# Design review: a minibinder for a CENP-V/GFA domain-containing protein

Target, from Pseudomonadota: MSISYSGGCACKAIRYECSAEPIFSLNCHCRDCQRATGSAYASVRIVPAPAFRIVSGEPRYHRVKSDLGHDVERGFCPDCGSPILGKIAEKPEIVLIFCGSLDDPSQYSPSMDFYTTSAQPWDFMDPALTKFAKGLPNS

Starting binder, 63 residues: QPKAFSELTEEEVRALYEHYRPKFAAAFKGFGLESEEEAMEFFKSFMSDFDDEVTQAMVKEVQ

The two are predicted to dock like this:
Amino acid sequence: MSISYSGGCACKAIRYECSAEPIFSLNCHCRDCQRATGSAYASVRIVPAPAFRIVSGEPRYHRVKSDLGHDVERGFCPDCGSPILGKIAEKPEIVLIFCGSLDDPSQYSPSMDFYTTSAQPWDFMDPALTKFAKGLPNS
Amino acid sequence: QPKAFSELTEEEVRALYEHYRPKFAAAFKGFGLESEEEAMEFFKSFMSDFDDEVTQAMVKEVQ
């Protein structure tokens, strides 16, 4: 019954724990996620906020407005730059985990690709995942 | 033509809720939601921002 997993940044200054299965797991191909990760897309677990906590360190946050006008914050390690998490101010019930920050990222299992219309030509996508031109507000 | 979340039937919304409510359990508890009515309204508020095509695909998957 108890779920527990952890993650953090490359330099280990930031550590987090989560005690719930993800509500959603998805790849986001929007331009903001490309810039935030320096990659073709962000691998995202959406989890209940009460199940997530930072156990050491403090991420720095960069804030943007989404297409729907929501305040989206991306948390990263100020020491090593690792992207860690995202928050949507209007959705305090969730935290978005950047799944490259998981201690065991092999457990990441996405079902969907969001914002595929902004994906780069070199972005190789698993054809088994459901594709959406948009998704949920993120930039 | 995909439906907006606000255009879903009560049956469609119920089906989504029943499928996803175990995944929201920690949120319901952490935000002090004490009744099914409160949990349902919380769920609907969260889900209403998904793009219409995502909403329709989720409804199809849970039917």

The site combines a hydrophobic strand surface, including target Ile23, Phe24, Ile94, Phe114 and Phe132, with loops carrying Lys91, Glu93 and Lys134 through Pro137. The binder meets it with three helices and the loop between helices 2 and 3. All structures and outcomes here are computed, and none has been checked by experiment.

## Asp51Glu

The modelled interface deteriorates sharply with Asp51Glu. Binder Asp51, in the loop, lies against target Lys134 and Gly135 and shares a backbone hydrogen bond with the latter. The variant cannot be placed reliably. Since glutamate keeps the charge, side-chain geometry probably matters here.

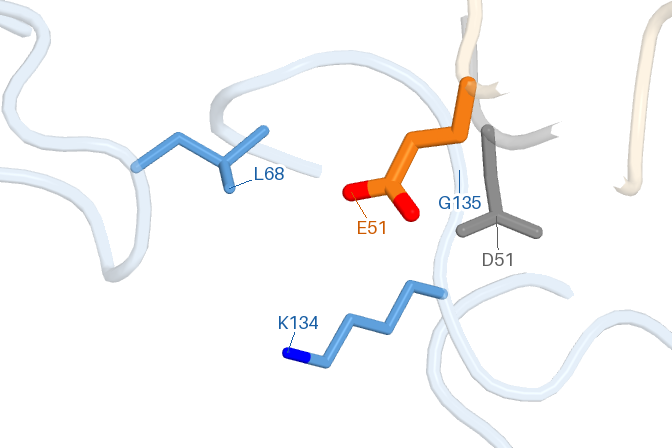
Asp51Glu near target Leu68, Lys134 and Gly135, with the old side chain gray, the new one orange and target residues blue. These views use one predicted model apiece and draw its polar contacts as dashes; the text follows the consensus of the predictions, so the two can differ.

## Asp51Glu/Ala57Ser

Asp51Glu/Ala57Ser is predicted to impair binding severely. It alters both the loop contact and binder Ala57, which rests on target Phe132 from helix 3. No dependable complex emerges, and Asp51Glu alone is enough to cause that.

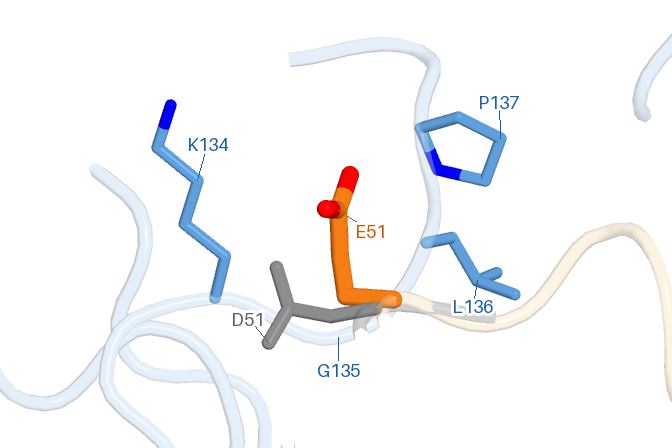
Asp51Glu beside target Lys134, Gly135, Leu136 and Pro137.

## Glu53Trp

With Glu53Trp, the modelled interface deteriorates greatly. Binder Glu53, on helix 3, only grazes target Phe132, yet the variant has no convincing bound arrangement. The indole's bulk or the lost charge could be responsible.

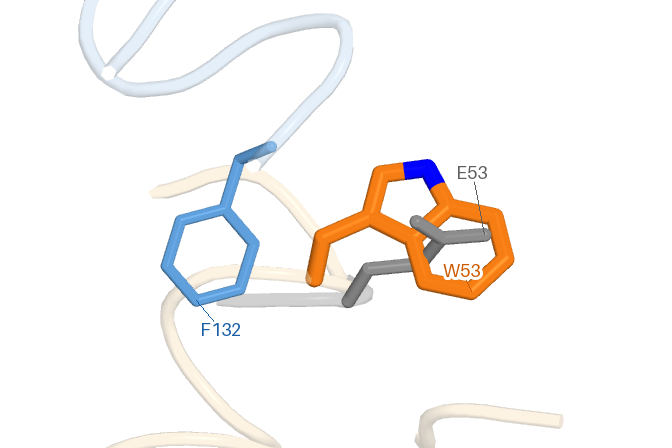
Glu53Trp overlaid on the incumbent's pose, with target Phe132.

## Ala26Met

Ala26Met impairs predicted binding. On helix 1, binder Ala26 touches target Pro48, while methionine also reaches target Ala20 and Ala51. The added contacts do not explain the decline, although confining a long, flexible side chain may carry a cost.

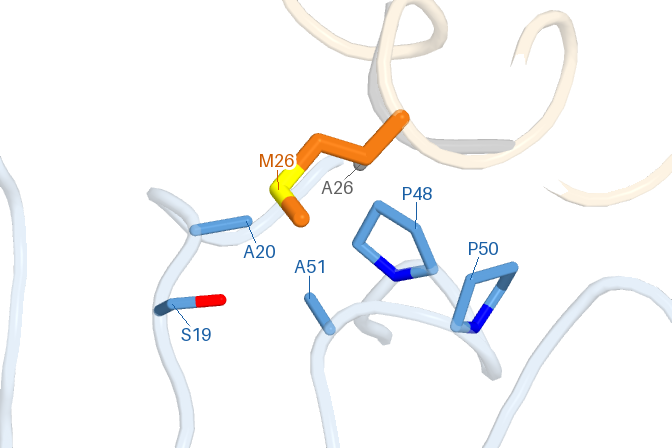
Ala26Met among target Ser19, Ala20, Pro48, Pro50 and Ala51.

## Phe31Tyr

Phe31Tyr makes the modelled interface deteriorate. Binder Phe31, on helix 1, sits against target Pro50, Pro92 and Glu93. Tyrosine trades the Pro92 packing for a hydrogen bond to that residue's backbone, which may not repay the cost of stripping water from the hydroxyl.

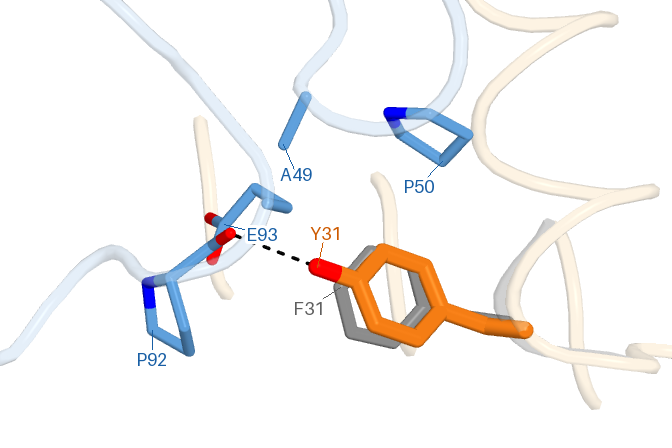
Phe31Tyr with target Ala49, Pro50, Pro92 and Glu93.

## Gly30Ala/Glu53Asp

Predicted binding is essentially unchanged by Gly30Ala/Glu53Asp, so the incumbent stays. Binder Gly30, on helix 1, brushes target Pro50, whereas alanine rests on target Pro48. Binder residue 53 still only skims target Phe132. Other contacts rearrange, with binder Ala26 moving from target Pro48 to Ala20, so gains and losses may cancel.

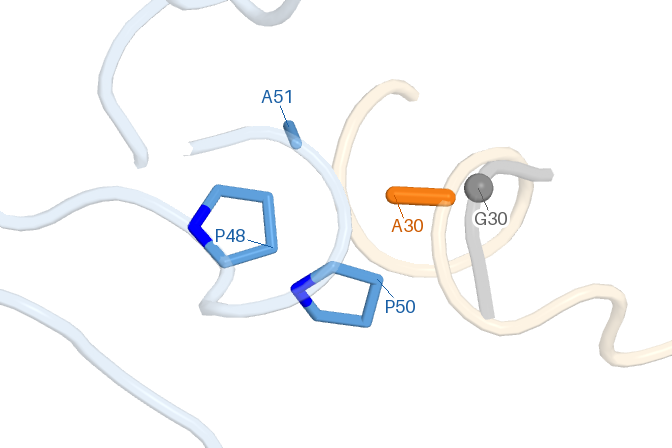
Gly30Ala with target Pro48, Pro50 and Ala51, the old binder overlaid on the new pose.

## Phe46Leu

Phe46Leu is expected to impair binding. From helix 2, binder Phe46 spans target Phe24, Lys91, Glu93 and Ile94, and its backbone hydrogen-bonds to Lys91. Leucine reaches only target Ile23 and Ile94, suggesting that the broad ring bridges strand and loop better.

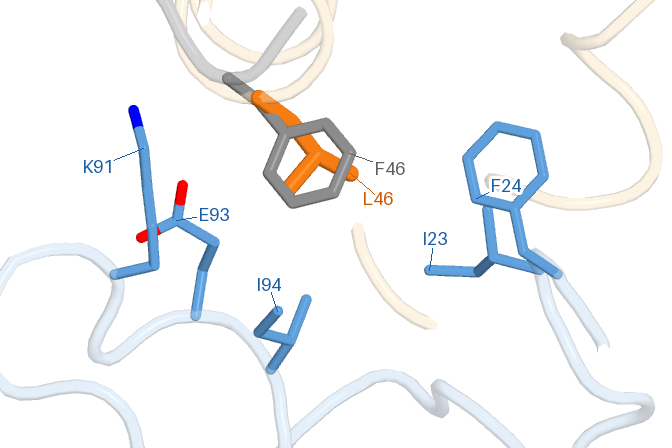
Phe46Leu among target Ile23, Phe24, Lys91, Glu93 and Ile94.

## Ala57Ser

The modelled interface holds steady with Ala57Ser, which is not adopted. Serine keeps alanine's contact with target Phe132, and binder Val54 gains one with target Gly135. A small hydroxyl appears to be tolerated without benefit.

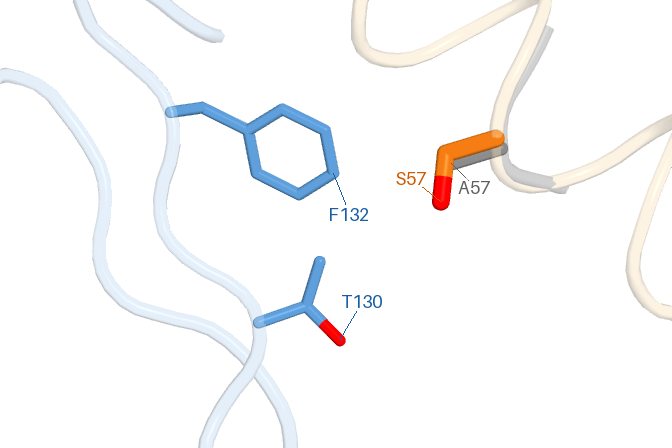
Ala57Ser beside target Thr130 and Phe132.

## Ala57Gly

Ala57Gly is predicted to impair binding. Without the methyl group that touches target Phe132, this position makes no lasting contact. Glycine may also loosen helix 3.

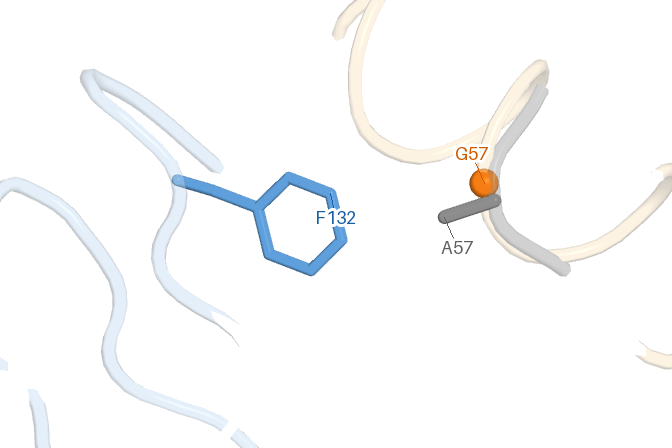
Ala57Gly beside target Phe132.

## Phe50Gly

Phe50Gly brings a large deterioration in the modelled interface. Binder Phe50 extends from the loop into a hydrophobic cluster of target Phe24, Phe114 and Leu136. The variant finds no reliable placement, plausibly because glycine removes that packing and makes the loop more flexible.

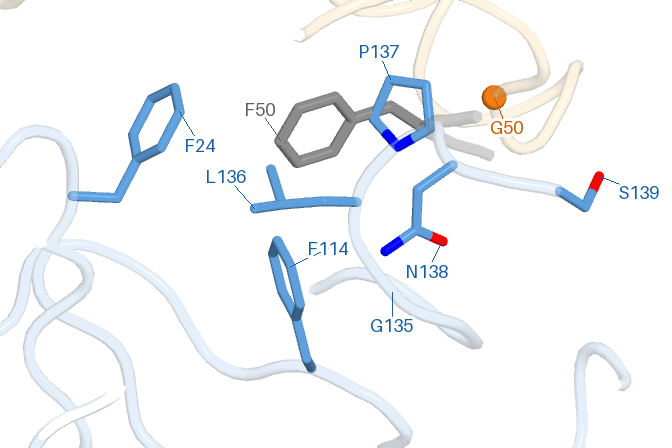
Phe50Gly with target Phe24, Phe114 and Gly135 through Ser139.

## Ser45Tyr/Phe50Met

Predicted binding is heavily impaired by Ser45Tyr/Phe50Met. In the incumbent, the backbone of Ser45 on helix 2 hydrogen-bonds to target Lys91, and binder Phe50 occupies the hydrophobic cluster. The variant's position is uncertain, and added bulk at 45 cannot be separated from the lost ring at 50.

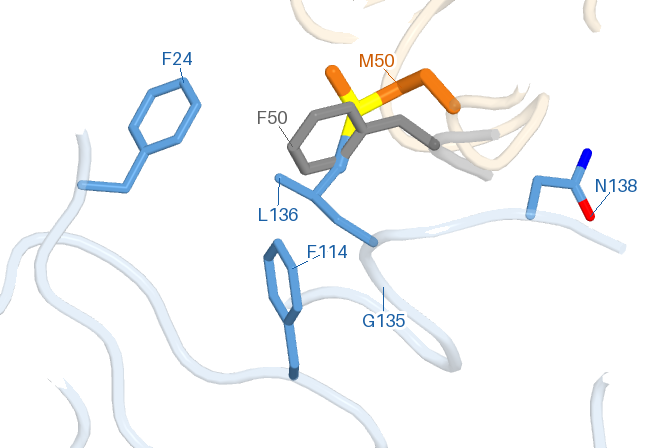
Phe50Met with target Phe24, Phe114, Gly135, Leu136 and Asn138.

## Lys23Asn

Under Lys23Asn, the modelled interface deteriorates. Both side chains touch target Ile23 from helix 1, but other contacts shift: binder Ala26 leaves target Pro48, and binder Phe46 loses target Glu93 and its hydrogen bond to Lys91. New contacts appear too, so the shorter side chain may reseat the binder less favorably.

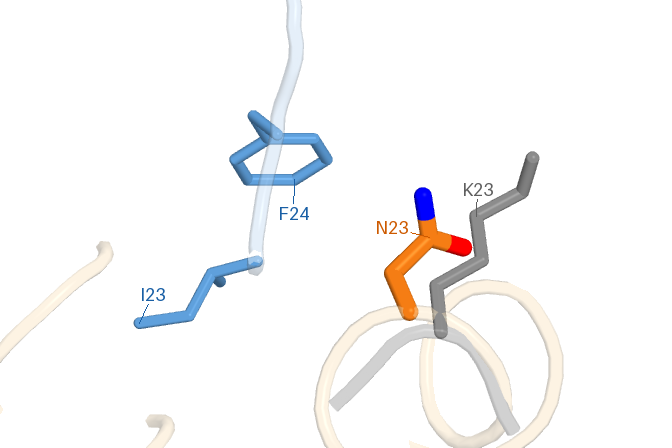
Lys23Asn with target Ile23 and Phe24, the old binder overlaid on the new pose.

## Asp51Thr

Asp51Thr strongly impairs predicted binding. Threonine preserves the packing against target Lys134 and Gly135 and the backbone hydrogen bond, so the contacts leave the loss unexplained. Taken with glutamate, it suggests that the loop needs aspartate's particular combination of shape and charge.

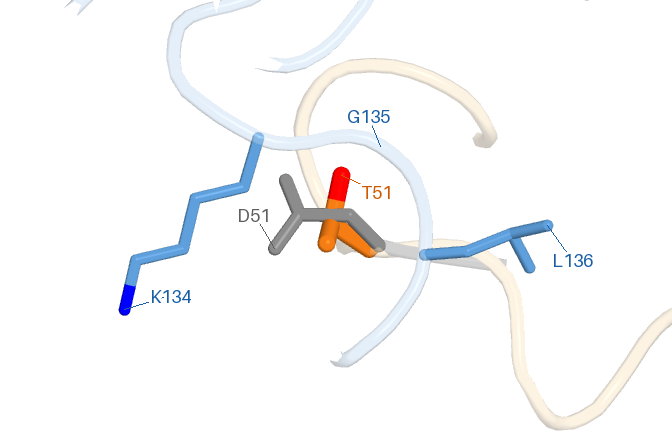
Asp51Thr beside target Lys134, Gly135 and Leu136.

## Tyr20Ser/Phe50Tyr

The modelled interface deteriorates severely with Tyr20Ser/Phe50Tyr. Binder Tyr20, on helix 1, and binder Phe50 both contact target Phe24, and the variant yields no trustworthy complex. Removing one ring or adding a hydroxyl to the other could each disturb this nonpolar patch.

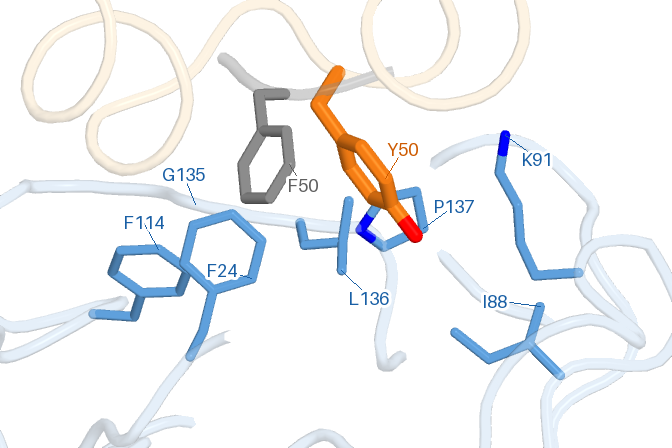
Phe50Tyr overlaid on the incumbent's pose, with target residues including Phe24, Phe114 and Leu136.

## Ala27Ile/Glu53Asp

Ala27Ile/Glu53Asp is predicted to improve binding and becomes the incumbent. Binder Ala27, on helix 1, scarcely reaches target Pro48, Pro50 and Glu93, whereas isoleucine settles against Pro48 and Glu93. Binder Asp53 now makes firm contact with target Phe132.

Binder Asp51 also gains hydrogen bonds to the backbone of target Gly135 and Leu136 while leaving Lys134, and binder Ser45 and Phe46 lose their bonds to target Lys91. Isoleucine may fill spare room while the loop seats more closely. Glu53Asp was earlier part of a neutral pair, but neither mutation is tested alone, so the credit belongs to the combination.

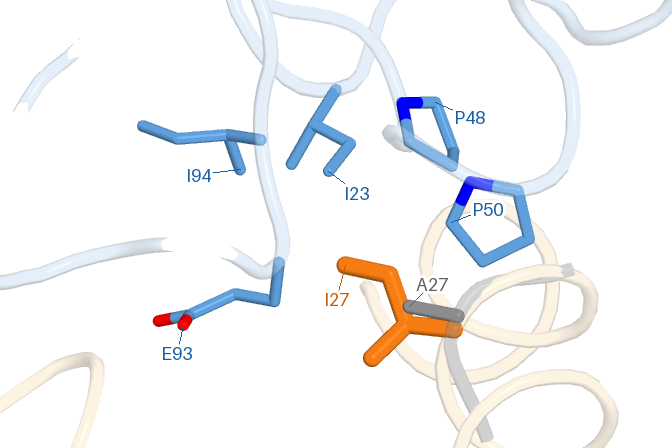
Ala27Ile among target Ile23, Pro48, Pro50, Glu93 and Ile94.

## Ala26Val

Ala26Val leaves predicted binding about level and is not carried forward. Valine adds target Pro50 and Ala51 to alanine's Pro48 contact. Meanwhile, binder Asp51 loses target Pro137 and its hydrogen bond to Leu136, possibly offsetting the gain.

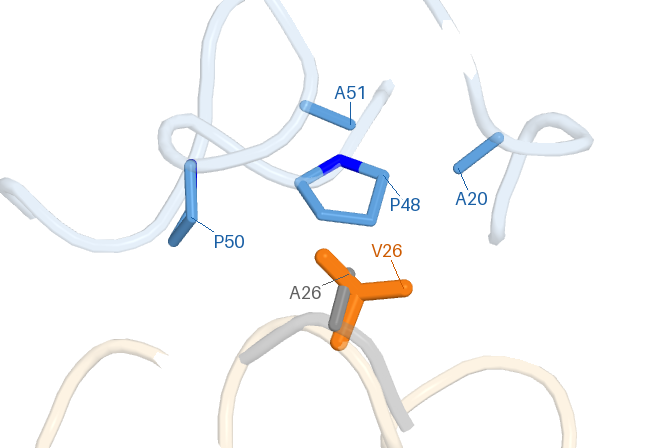
Ala26Val with target Ala20, Pro48, Pro50 and Ala51.

## Met58Leu

The modelled interface improves with Met58Leu, which joins the incumbent. On helix 3, binder Met58 touches target Phe24 and Met112. Leucine touches only target Phe24, and binder Phe46 loses its contact with that ring. The contacts alone do not account for the gain, but the less flexible leucine may fit at a lower entropic cost.

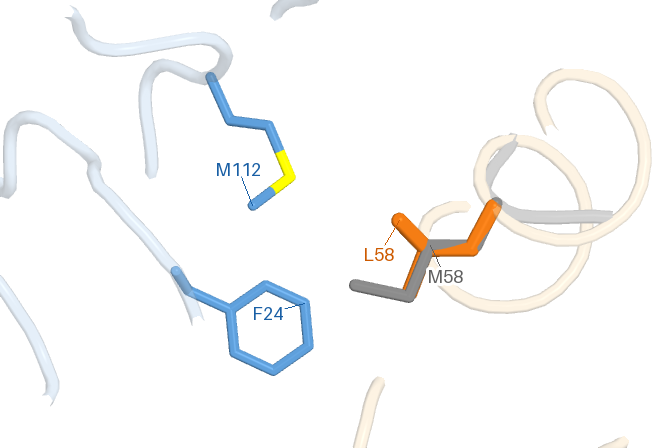
Met58Leu beside target Phe24 and Met112.

## Phe24His/Ile27Tyr

Phe24His/Ile27Tyr is expected to impair binding greatly. On helix 1, binder Phe24 covers target Ile23, and binder Ile27 meets target Pro48 and Glu93. The variant has no well-defined placement. Histidine may be too polar, tyrosine too large, or both.

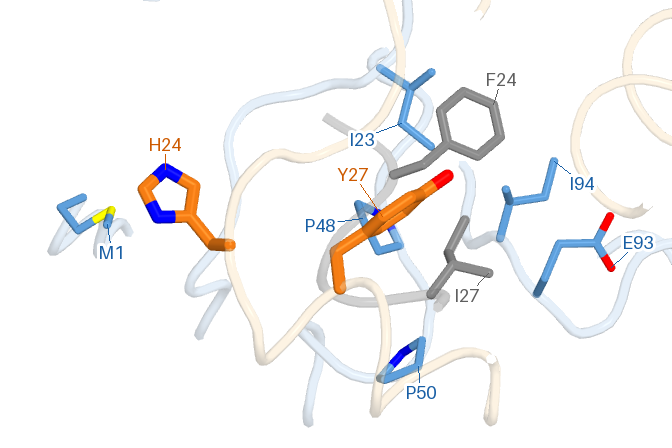
Phe24His/Ile27Tyr overlaid on the incumbent's pose, with target residues including Ile23, Pro48 and Glu93.

## Asp49Lys/Phe50Tyr

With Asp49Lys/Phe50Tyr, the modelled interface deteriorates steeply. Binder Asp49, on helix 2, forms a salt bridge with target Lys91, and lysine replaces it with a contact between like charges. Binder Tyr50 retains target Phe24, Phe114 and Leu136 but brings a hydroxyl among them. Charge repulsion is a plausible cause, though Phe50Tyr may contribute.

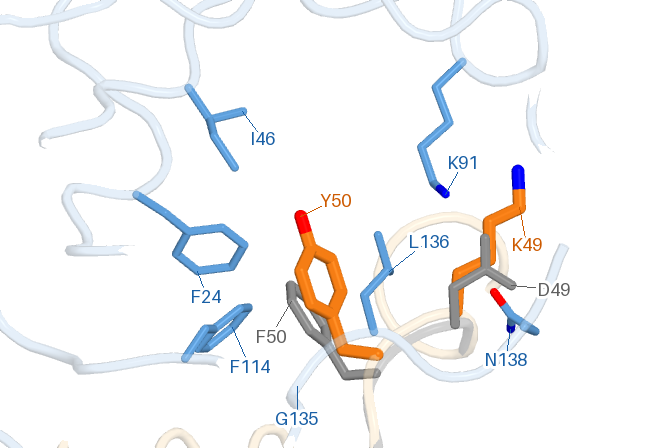
Asp49Lys/Phe50Tyr with target residues including Phe24, Lys91, Phe114 and Leu136.

## The final design

The best design carries Ala27Ile/Glu53Asp/Met58Leu. Its interface is modelled with confidence, and its predicted binding is far better than that of the starting design.

Final sequence: QPKAFSELTEEEVRALYEHYRPKFAAIFKGFGLESEEEAMEFFKSFMSDFDDDVTQALVKEVQ

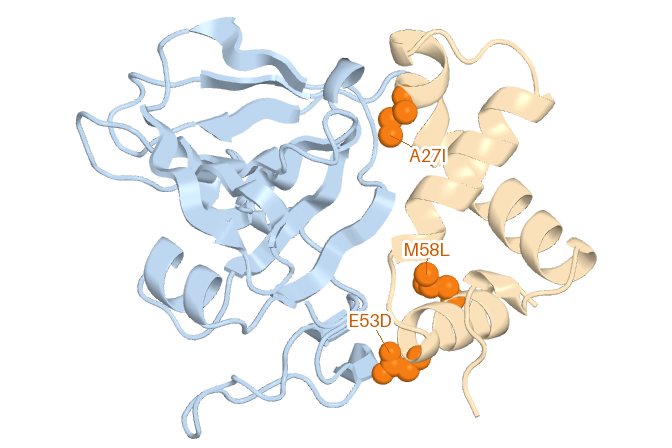
The final complex, with the target pale blue, the binder pale orange and side chains that differ from the start as orange spheres.

## What the predictions favor

The predictions favor hydrophobic cover for target Phe24, supplied by binder Tyr20, Met47, Phe50 and Leu58, with leucine preferred to methionine at 58. Binder Lys23 and Phe24 cover target Ile23, and lysine fares better than asparagine at 23. Near target Glu93, phenylalanine is preferred to tyrosine at binder position 31 and to leucine at 46.

The binder's loop looks especially sensitive. It calls for Asp51 against the backbone of target Gly135 and Leu136, where even glutamate is a poor substitute. Every variant replacing binder Phe50 fares much worse, although only glycine is tested alone. Neighboring Asp49 is worth keeping opposite target Lys91.

At the edges, the models favor moderate size: binder Ile27 together with Asp53, alanine or valine at 26, and alanine or serine at 57. They argue against methionine at 26, tryptophan at 53 and glycine at 50 or 57, and more tentatively against a positive charge at 49.